Biochemist: The target is ATP phosphoribosyltransferase from the Bacteroidota/Chlorobiota group, possibly just one domain, and the binder is a nanobody, numbered sequentially.

Target: MSQLRIAIQKSGRLQEDSLKLLKESGLQFSNGRDQLKAQVGNLPIELLFLRDDDIPQYVEDRVADIGIVGEKRVG

Starting design: QVQLQESGGGLVQAGGSLRLSCAASGSSISGDLVGWYRQAPGKQRELVAVIISRRTPYADSVKGRFTISRDNAKNTVYLQMDSLRPEDTAVYYCNALDTTYGGGSYWGQGTQVTVSS

Backbone model:
Amino acid sequence: MSQLRIAIQKSGRLQEDSLKLLKESGLQFSNGRDQLKAQVGNLPIELLFLRDDDIPQYVEDRVADIGIVGEKRVG
Amino acid sequence: QVQLQESGGGLVQAGGSLRLSCAASGSSISGDLVGWYRQAPGKQRELVAVIISRRTPYADSVKGRFTISRDNAKNTVYLQMDSLRPEDTAVYYCNALDTTYGGGSYWGQGTQVTVSS
Repeated sequence: MSQLRIAIQKSGRLQEDSLKLLKESGLQFSNGRDQLKAQVGNLPIELLFLRDDDIPQYVEDRVADIGIVGEKRVG
Repeated sequence: QVQLQESGGGLVQAGGSLRLSCAASGSSISGDLVGWYRQAPGKQRELVAVIISRRTPYADSVKGRFTISRDNAKNTVYLQMDSLRPEDTAVYYCNALDTTYGGGSYWGQGTQVTVSS
């Protein structure tokens, strides 16, 4: 029905770490330069590539269901 | 560290049902993104169902037949598989993804499901 939306950073080292973790979890998706979103497998699951500053607001507003956060993002 | 143990697999006739369990120890998986995957011989592992928060997306091939659920008191995630078909035959794995910083991805050992015609 509705997409499960997972927010991650759109660039940088924190994005690389997040993508690695997702790939280690067996999630399959395409990742290209300047990509704003990606579909995960054949499930209604979508990755959103966002600026670090936008991720907490997107999760708070329930535009994204969860965010993968880096160390500096929490602090 | 989280340790995951799948159970509940076995041999079942087409049309039958099984319930798989993914029991976690070490720490809670109640906040994790937990997925059930399956891998048939000679095929790539495929994602079948996910549970996170109140969301439970499914692959089209199992939607309406499989149900993922969570019992936080038992630190366990289930996959109820109904109306089983021979093409559901595979090793089923669970994965827990801790989305907080310093978190990790953890796999269970798998449990075999064999559906005979």

How does the nanobody sit?

Structural biologist: Its CDR2 residues V50, I52 and P57 cover a hydrophobic patch formed by target L4, I45 and I66, while R55 makes a salt bridge to target D65. Framework Y37 and W107, with N95, L97 and S105 of CDR3, gather around the target's helix end at L21 to G26. Binder T99 and Y101 reach toward target I68 and E71. All structures and binding effects here are computed, not measured. Each design is compared with the parent sequence, the best so far, which changes only when a mutation is carried forward.

Biochemist: What does S105R do to the binder?

Structural biologist: It is predicted to be very harmful. Binder S105 hydrogen-bonds to target S25 and the backbone of E24. With arginine, no reliable binding pose emerges, perhaps because a long side chain cannot fit this close to the helix.

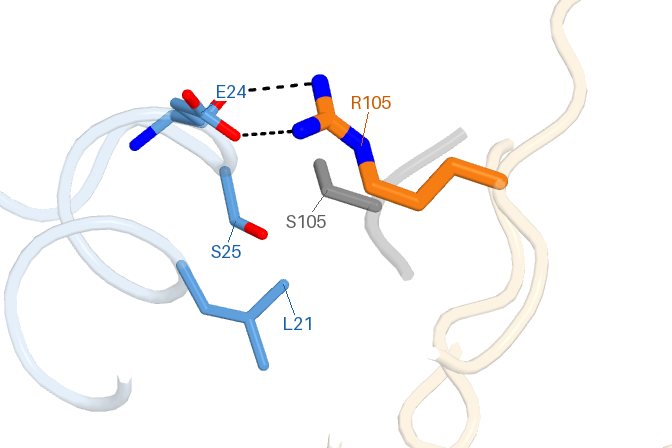
S105R near target L21, E24 and S25, with the old side chain gray, the new one orange and target residues blue. Throughout, dashed lines are the polar contacts of just the one model drawn; the text goes by what most predictions agree on, which may be fewer bonds.

Biochemist: And P57S+T99Y?

Structural biologist: The pair is predicted to be harmful. Serine keeps proline's contacts with target L4 and P44 but loses I45, and binder A59 leaves target L43. Tyrosine at 99 adds target I66 to I68. Thinner hydrophobic cover from CDR2 may be the cost, though either mutation could be responsible.

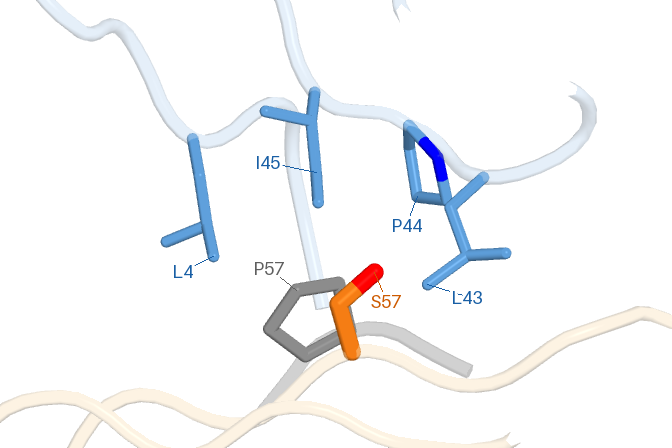
P57S beside target L4, L43, P44 and I45.

Biochemist: How does L97V+G103K fare?

Structural biologist: The prediction is that it is harmful. The shorter valine still touches target L21 but no longer S25, and binder S105 loses its hydrogen bond to S25. Lysine at 103 finds no lasting partner. I suspect a looser hold on the helix, without being able to separate the two mutations.

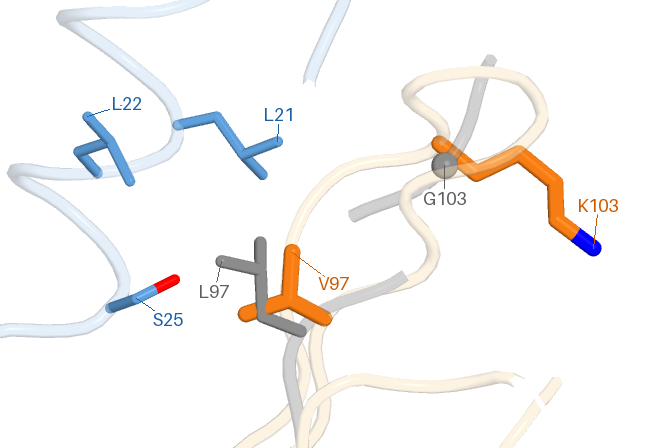
L97V+G103K with target L21, L22 and S25.

Biochemist: What about L97E+T100V?

Structural biologist: That is predicted to be severely harmful, and the complex cannot be modelled with confidence. Binder T100 has no stable contact to lose, whereas L97 lies against target L21 and S25. Putting a charge against that leucine is the likelier problem.

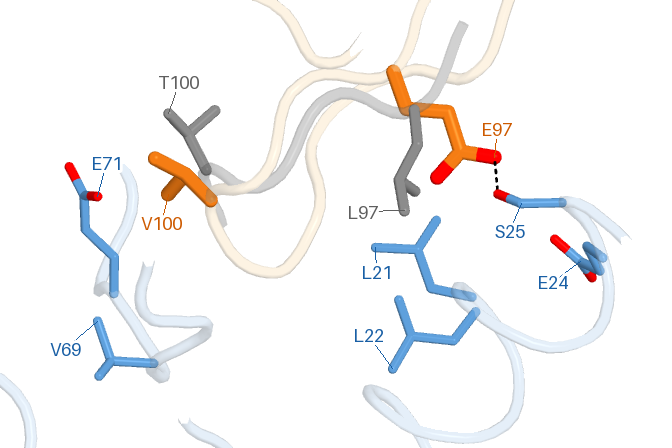
L97E+T100V near target L21, L22, E24, S25, V69 and E71.

Biochemist: Suppose we make Y101L.

Structural biologist: It is predicted to be harmless, with no clear gain, so the parent sequence stays. Tyrosine rests on target E71 and V74, while leucine shifts to D17, I68, V69 and G70. One set of contacts seems to be worth about as much as the other.

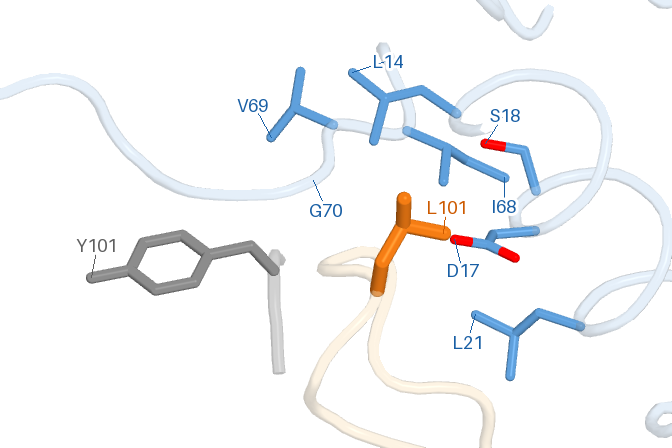
Y101L among target L14, D17, S18, L21, I68, V69 and G70.

Biochemist: And L97M?

Structural biologist: This one is predicted to be helpful and is carried forward. Methionine keeps target L21 and S25 and also reaches L22. A longer, flexible, nonpolar chain appears to fill the space along the helix better, which fits the poorer designs containing valine or glutamate here.

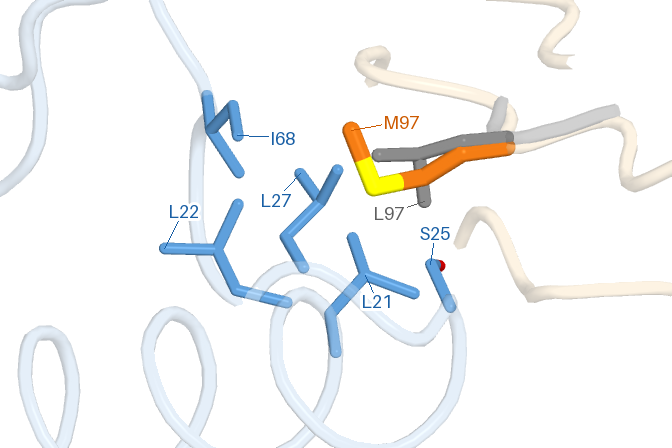
L97M against target L21, L22, S25, L27 and I68.

Biochemist: What happens with Y58G+T99N?

Structural biologist: Together they are predicted to be very harmful. Asparagine keeps threonine's contact with target I68 and the backbone hydrogen bond to V69, and even adds I66 and a hydrogen bond to the G67 backbone. Binder Y58 only grazes the target, so the contacts do not explain the loss. Glycine might make CDR2 too flexible.

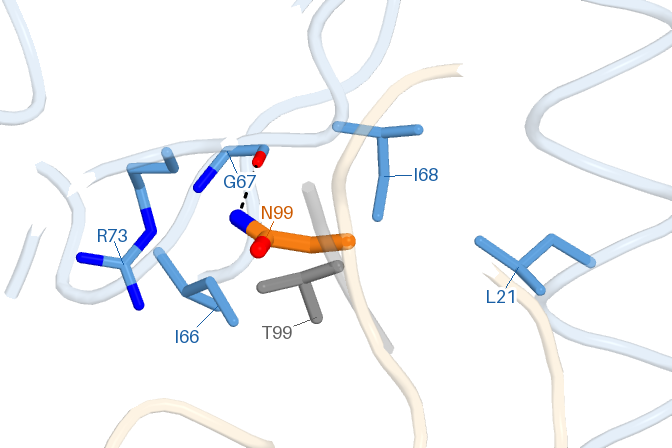
T99N with target L21, I66, G67, I68 and R73.

Biochemist: How about S105K?

Structural biologist: Lysine is predicted to be strongly harmful. It forms a salt bridge with target E24 and touches L21, but serine's hydrogen bonds disappear. Binder N95 also loses target S25, and V50 loses I45. Taken with arginine, this suggests that a long side chain here unseats the nanobody, even when the charges match.

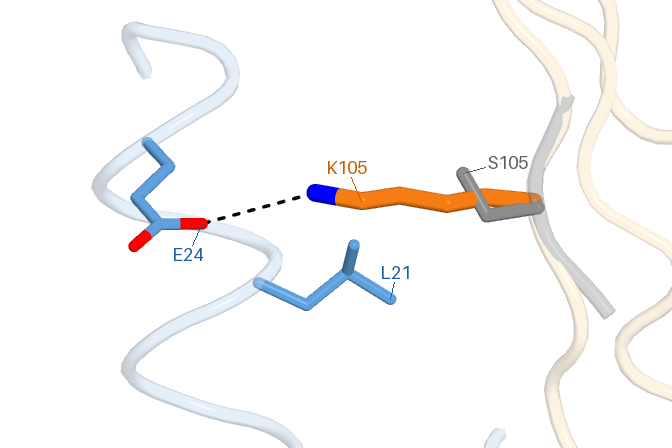
S105K near target L21 and E24, with the old binder laid onto the new pose.

Biochemist: Does R54D matter?

Structural biologist: It is predicted to be harmless but is not kept. Neither side chain at this CDR2 position holds a contact with the target, which probably explains why reversing the charge changes so little.

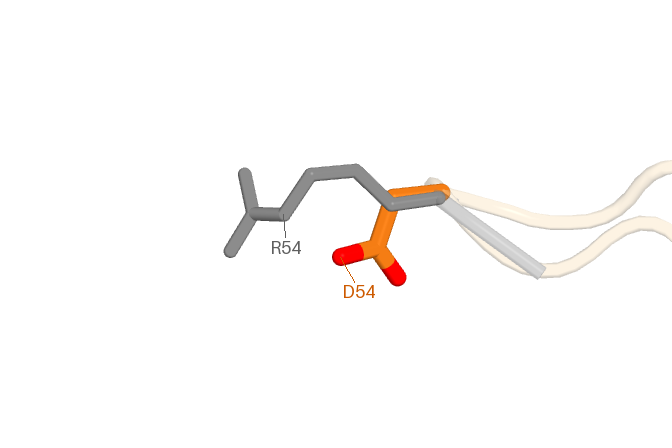
R54D, with no target residue close enough to be drawn.

Biochemist: What of I52M+A59Y?

Structural biologist: The combination is predicted to be very harmful, leaving no dependable pose. In the parent sequence, I52 sits on target L4 and I66, and A59 on L43. A longer chain at one site or a large ring at the other may crowd the CDR2 face, but I cannot say which.

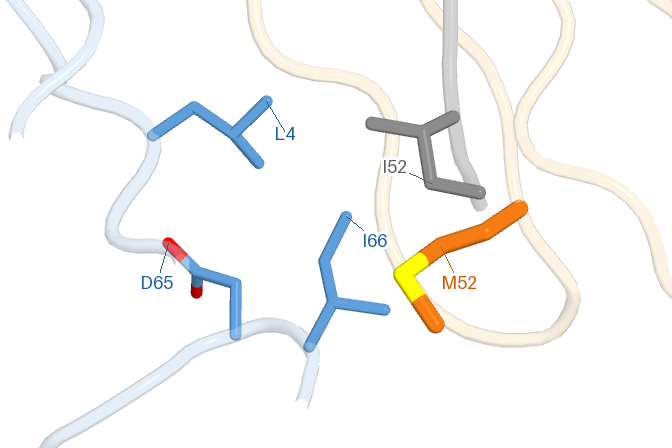
I52M near target L4, D65 and I66.

Biochemist: And N95Q+T100S?

Structural biologist: It is predicted to be severely harmful, and the binder's placement becomes uncertain. N95 lies against target S25, while T100 only brushes V69. That makes the longer glutamine the suspect, though a paired change cannot settle it.

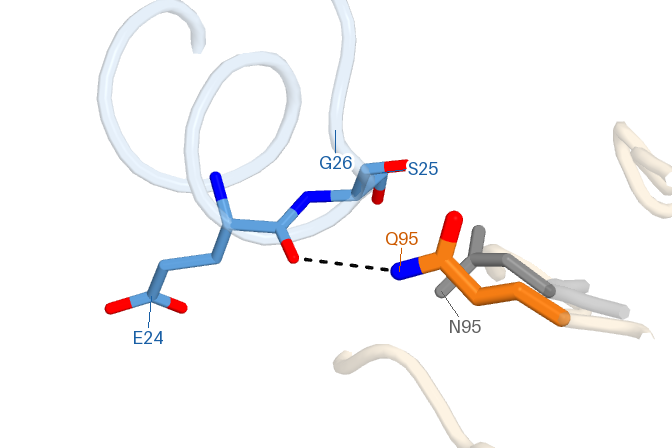
N95Q beside target E24, S25 and G26.

Biochemist: What does Y101D do?

Structural biologist: Aspartate is predicted to be harmless, and we keep tyrosine. The ring lies along target G70, E71 and K72 in this parent sequence, whereas aspartate scarcely reaches that loop. Those ring contacts apparently contribute little.

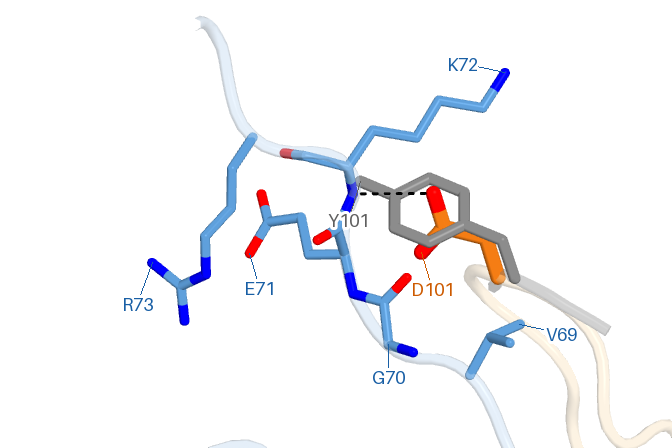
Y101D by the target stretch from V69 to R73.

Biochemist: How does I52L+G102I compare?

Structural biologist: It is predicted to be harmful. Leucine retains target L4 and I66, and isoleucine at 102 gains V69 and G70, where glycine made almost no contact. Binder S105, however, stops packing against target E24. Leucine's shape or the loss of a flexible glycine could be at fault; the contacts do not decide it.

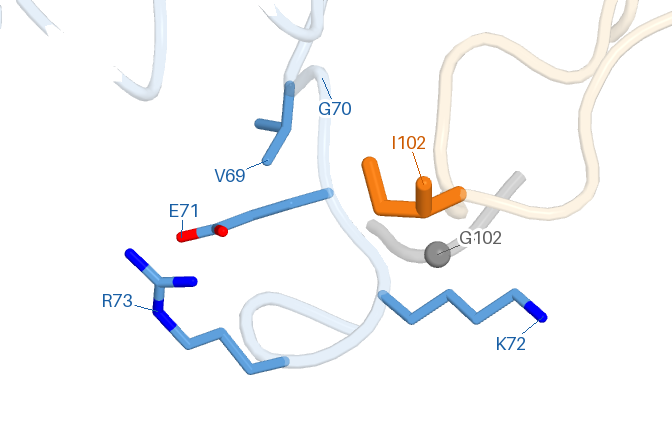
G102I by the target stretch from V69 to R73.

Biochemist: And T100E?

Structural biologist: That is predicted to be harmless, and the parent sequence stands. Threonine's faint contact with target V69 goes, and glutamate makes no stable replacement. This tolerance hints that position 100 was not the main problem in the earlier pairs.

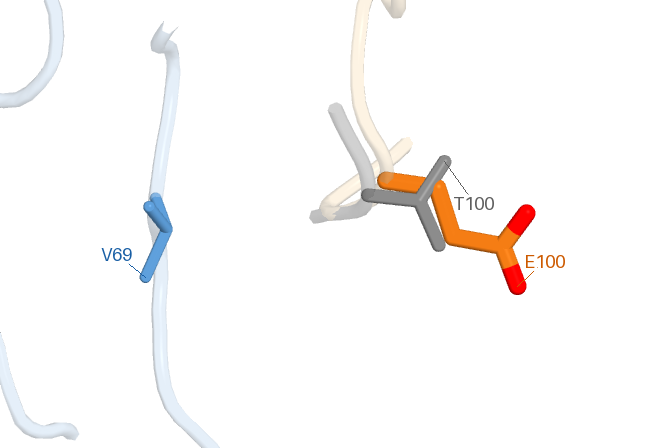
T100E near target V69.

Biochemist: What about Y58T?

Structural biologist: It is predicted to be harmful. Both residues only skim target L43 and P44, and binder T99 gains I66, so direct contacts offer little explanation. Since the design containing glycine here also suffers, tyrosine may support the nanobody's own structure around CDR2.

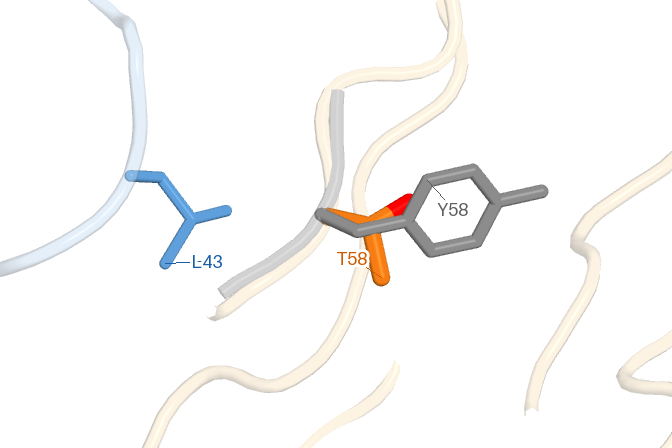
Y58T near target L43.

Biochemist: What does N95Q do alone?

Structural biologist: By itself it is predicted to be very harmful, again without a trustworthy pose. It is therefore enough to account for the result with T100S. Asparagine's fit against target S25 seems too tight for one extra methylene group.

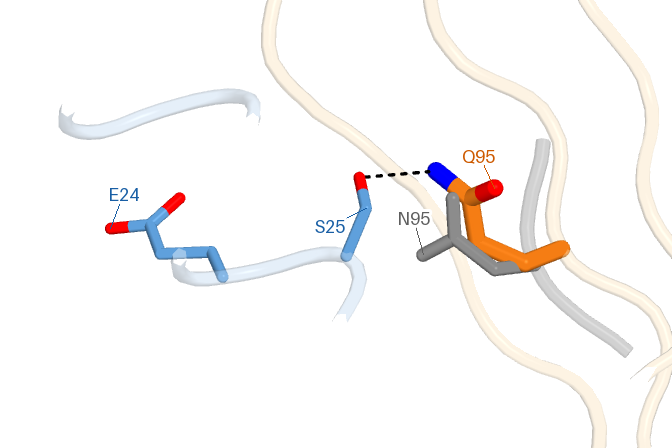
N95Q beside target E24 and S25.

Biochemist: And I52A?

Structural biologist: Alanine is predicted to be helpful, so it joins M97 in the parent sequence. It keeps target L4 and gives up I66, while binder L33 in CDR1 now meets target I6. Removing bulk may let the surfaces settle closer, consistent with the poorer designs containing methionine or leucine. The gain comes even though binder R54 approaches the similarly charged target R62.

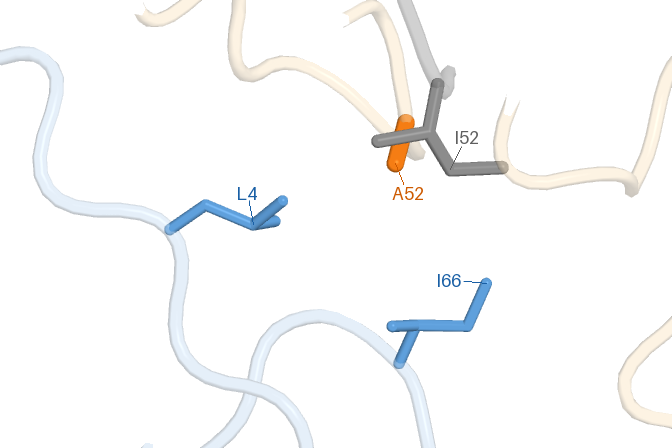
I52A beside target L4 and I66.

Biochemist: What happens with D32F+Y101L?

Structural biologist: The pair is predicted to be helpful, and both are carried forward. Binder position 32 has no lasting target contact before or after. Leucine at 101 trades target E71 for D17, L21 and I68, keeps V69 and G70, and adds a backbone hydrogen bond to V69. Binder M97 gains target I68, although T99 loses it and S105 lets go of E24. Leucine's packing is a plausible cause, but Y101L alone made no difference in an earlier parent sequence, so D32F or the intervening mutations may matter.

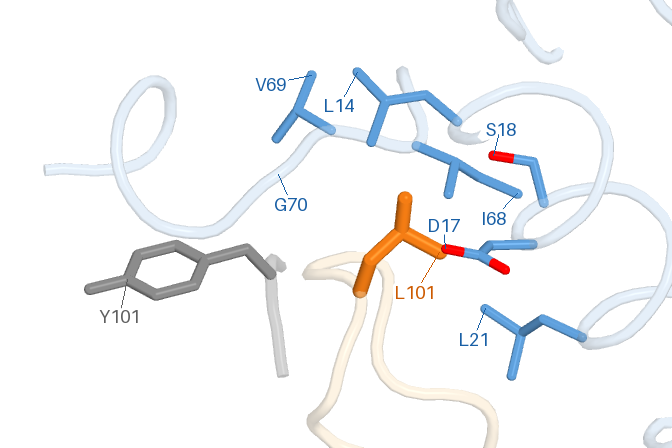
Y101L among target L14, D17, S18, L21, I68, V69 and G70.

Biochemist: Which design is best overall?

Structural biologist: The one carrying D32F+I52A+L97M+Y101L. It is predicted to bind far better than the starting design, with a confidently modelled interface.

Final design: QVQLQESGGGLVQAGGSLRLSCAASGSSISGFLVGWYRQAPGKQRELVAVIASRRTPYADSVKGRFTISRDNAKNTVYLQMDSLRPEDTAVYYCNAMDTTLGGGSYWGQGTQVTVSS

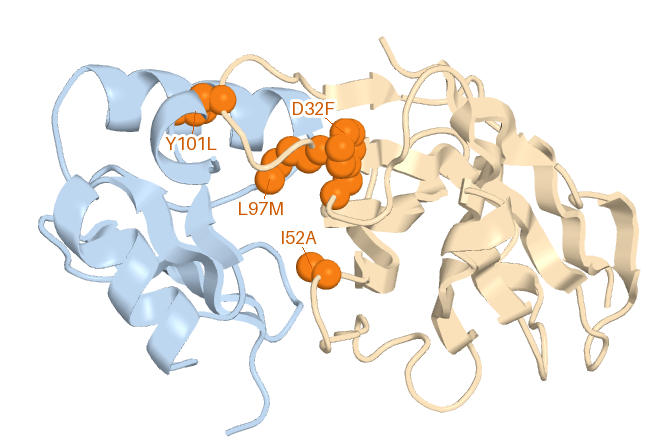
The whole final complex, with the target pale blue, the binder pale orange and side chains that differ from the start as orange spheres.

Biochemist: So what does this target want from a binder?

Structural biologist: The predictions favor nonpolar cover in two areas. Over target L4, I6, L43, I45 and I66, the best design uses L33, L47, V50, P57, A59 and a small alanine at 52, with R55 pairing with target D65 at the edge. Against target L21, L22 and I68, they favor a long, flexible methionine at 97. Leucine at 101 fits alongside it in the company of F32, and the backbones of 99 and 101 hydrogen-bond to target V69.

Around target E24 to G26, they favor short polar side chains at 95 and 105, with Y37 and W107 hydrogen-bonding to the target's backbone. Binder Y58 is worth keeping despite its slight contact, while 54 and 100 tolerate an acidic residue. Avoid lengthening 95, long basic side chains at 105 and, less certainly, bulk at 52 or a shorter or charged residue at 97.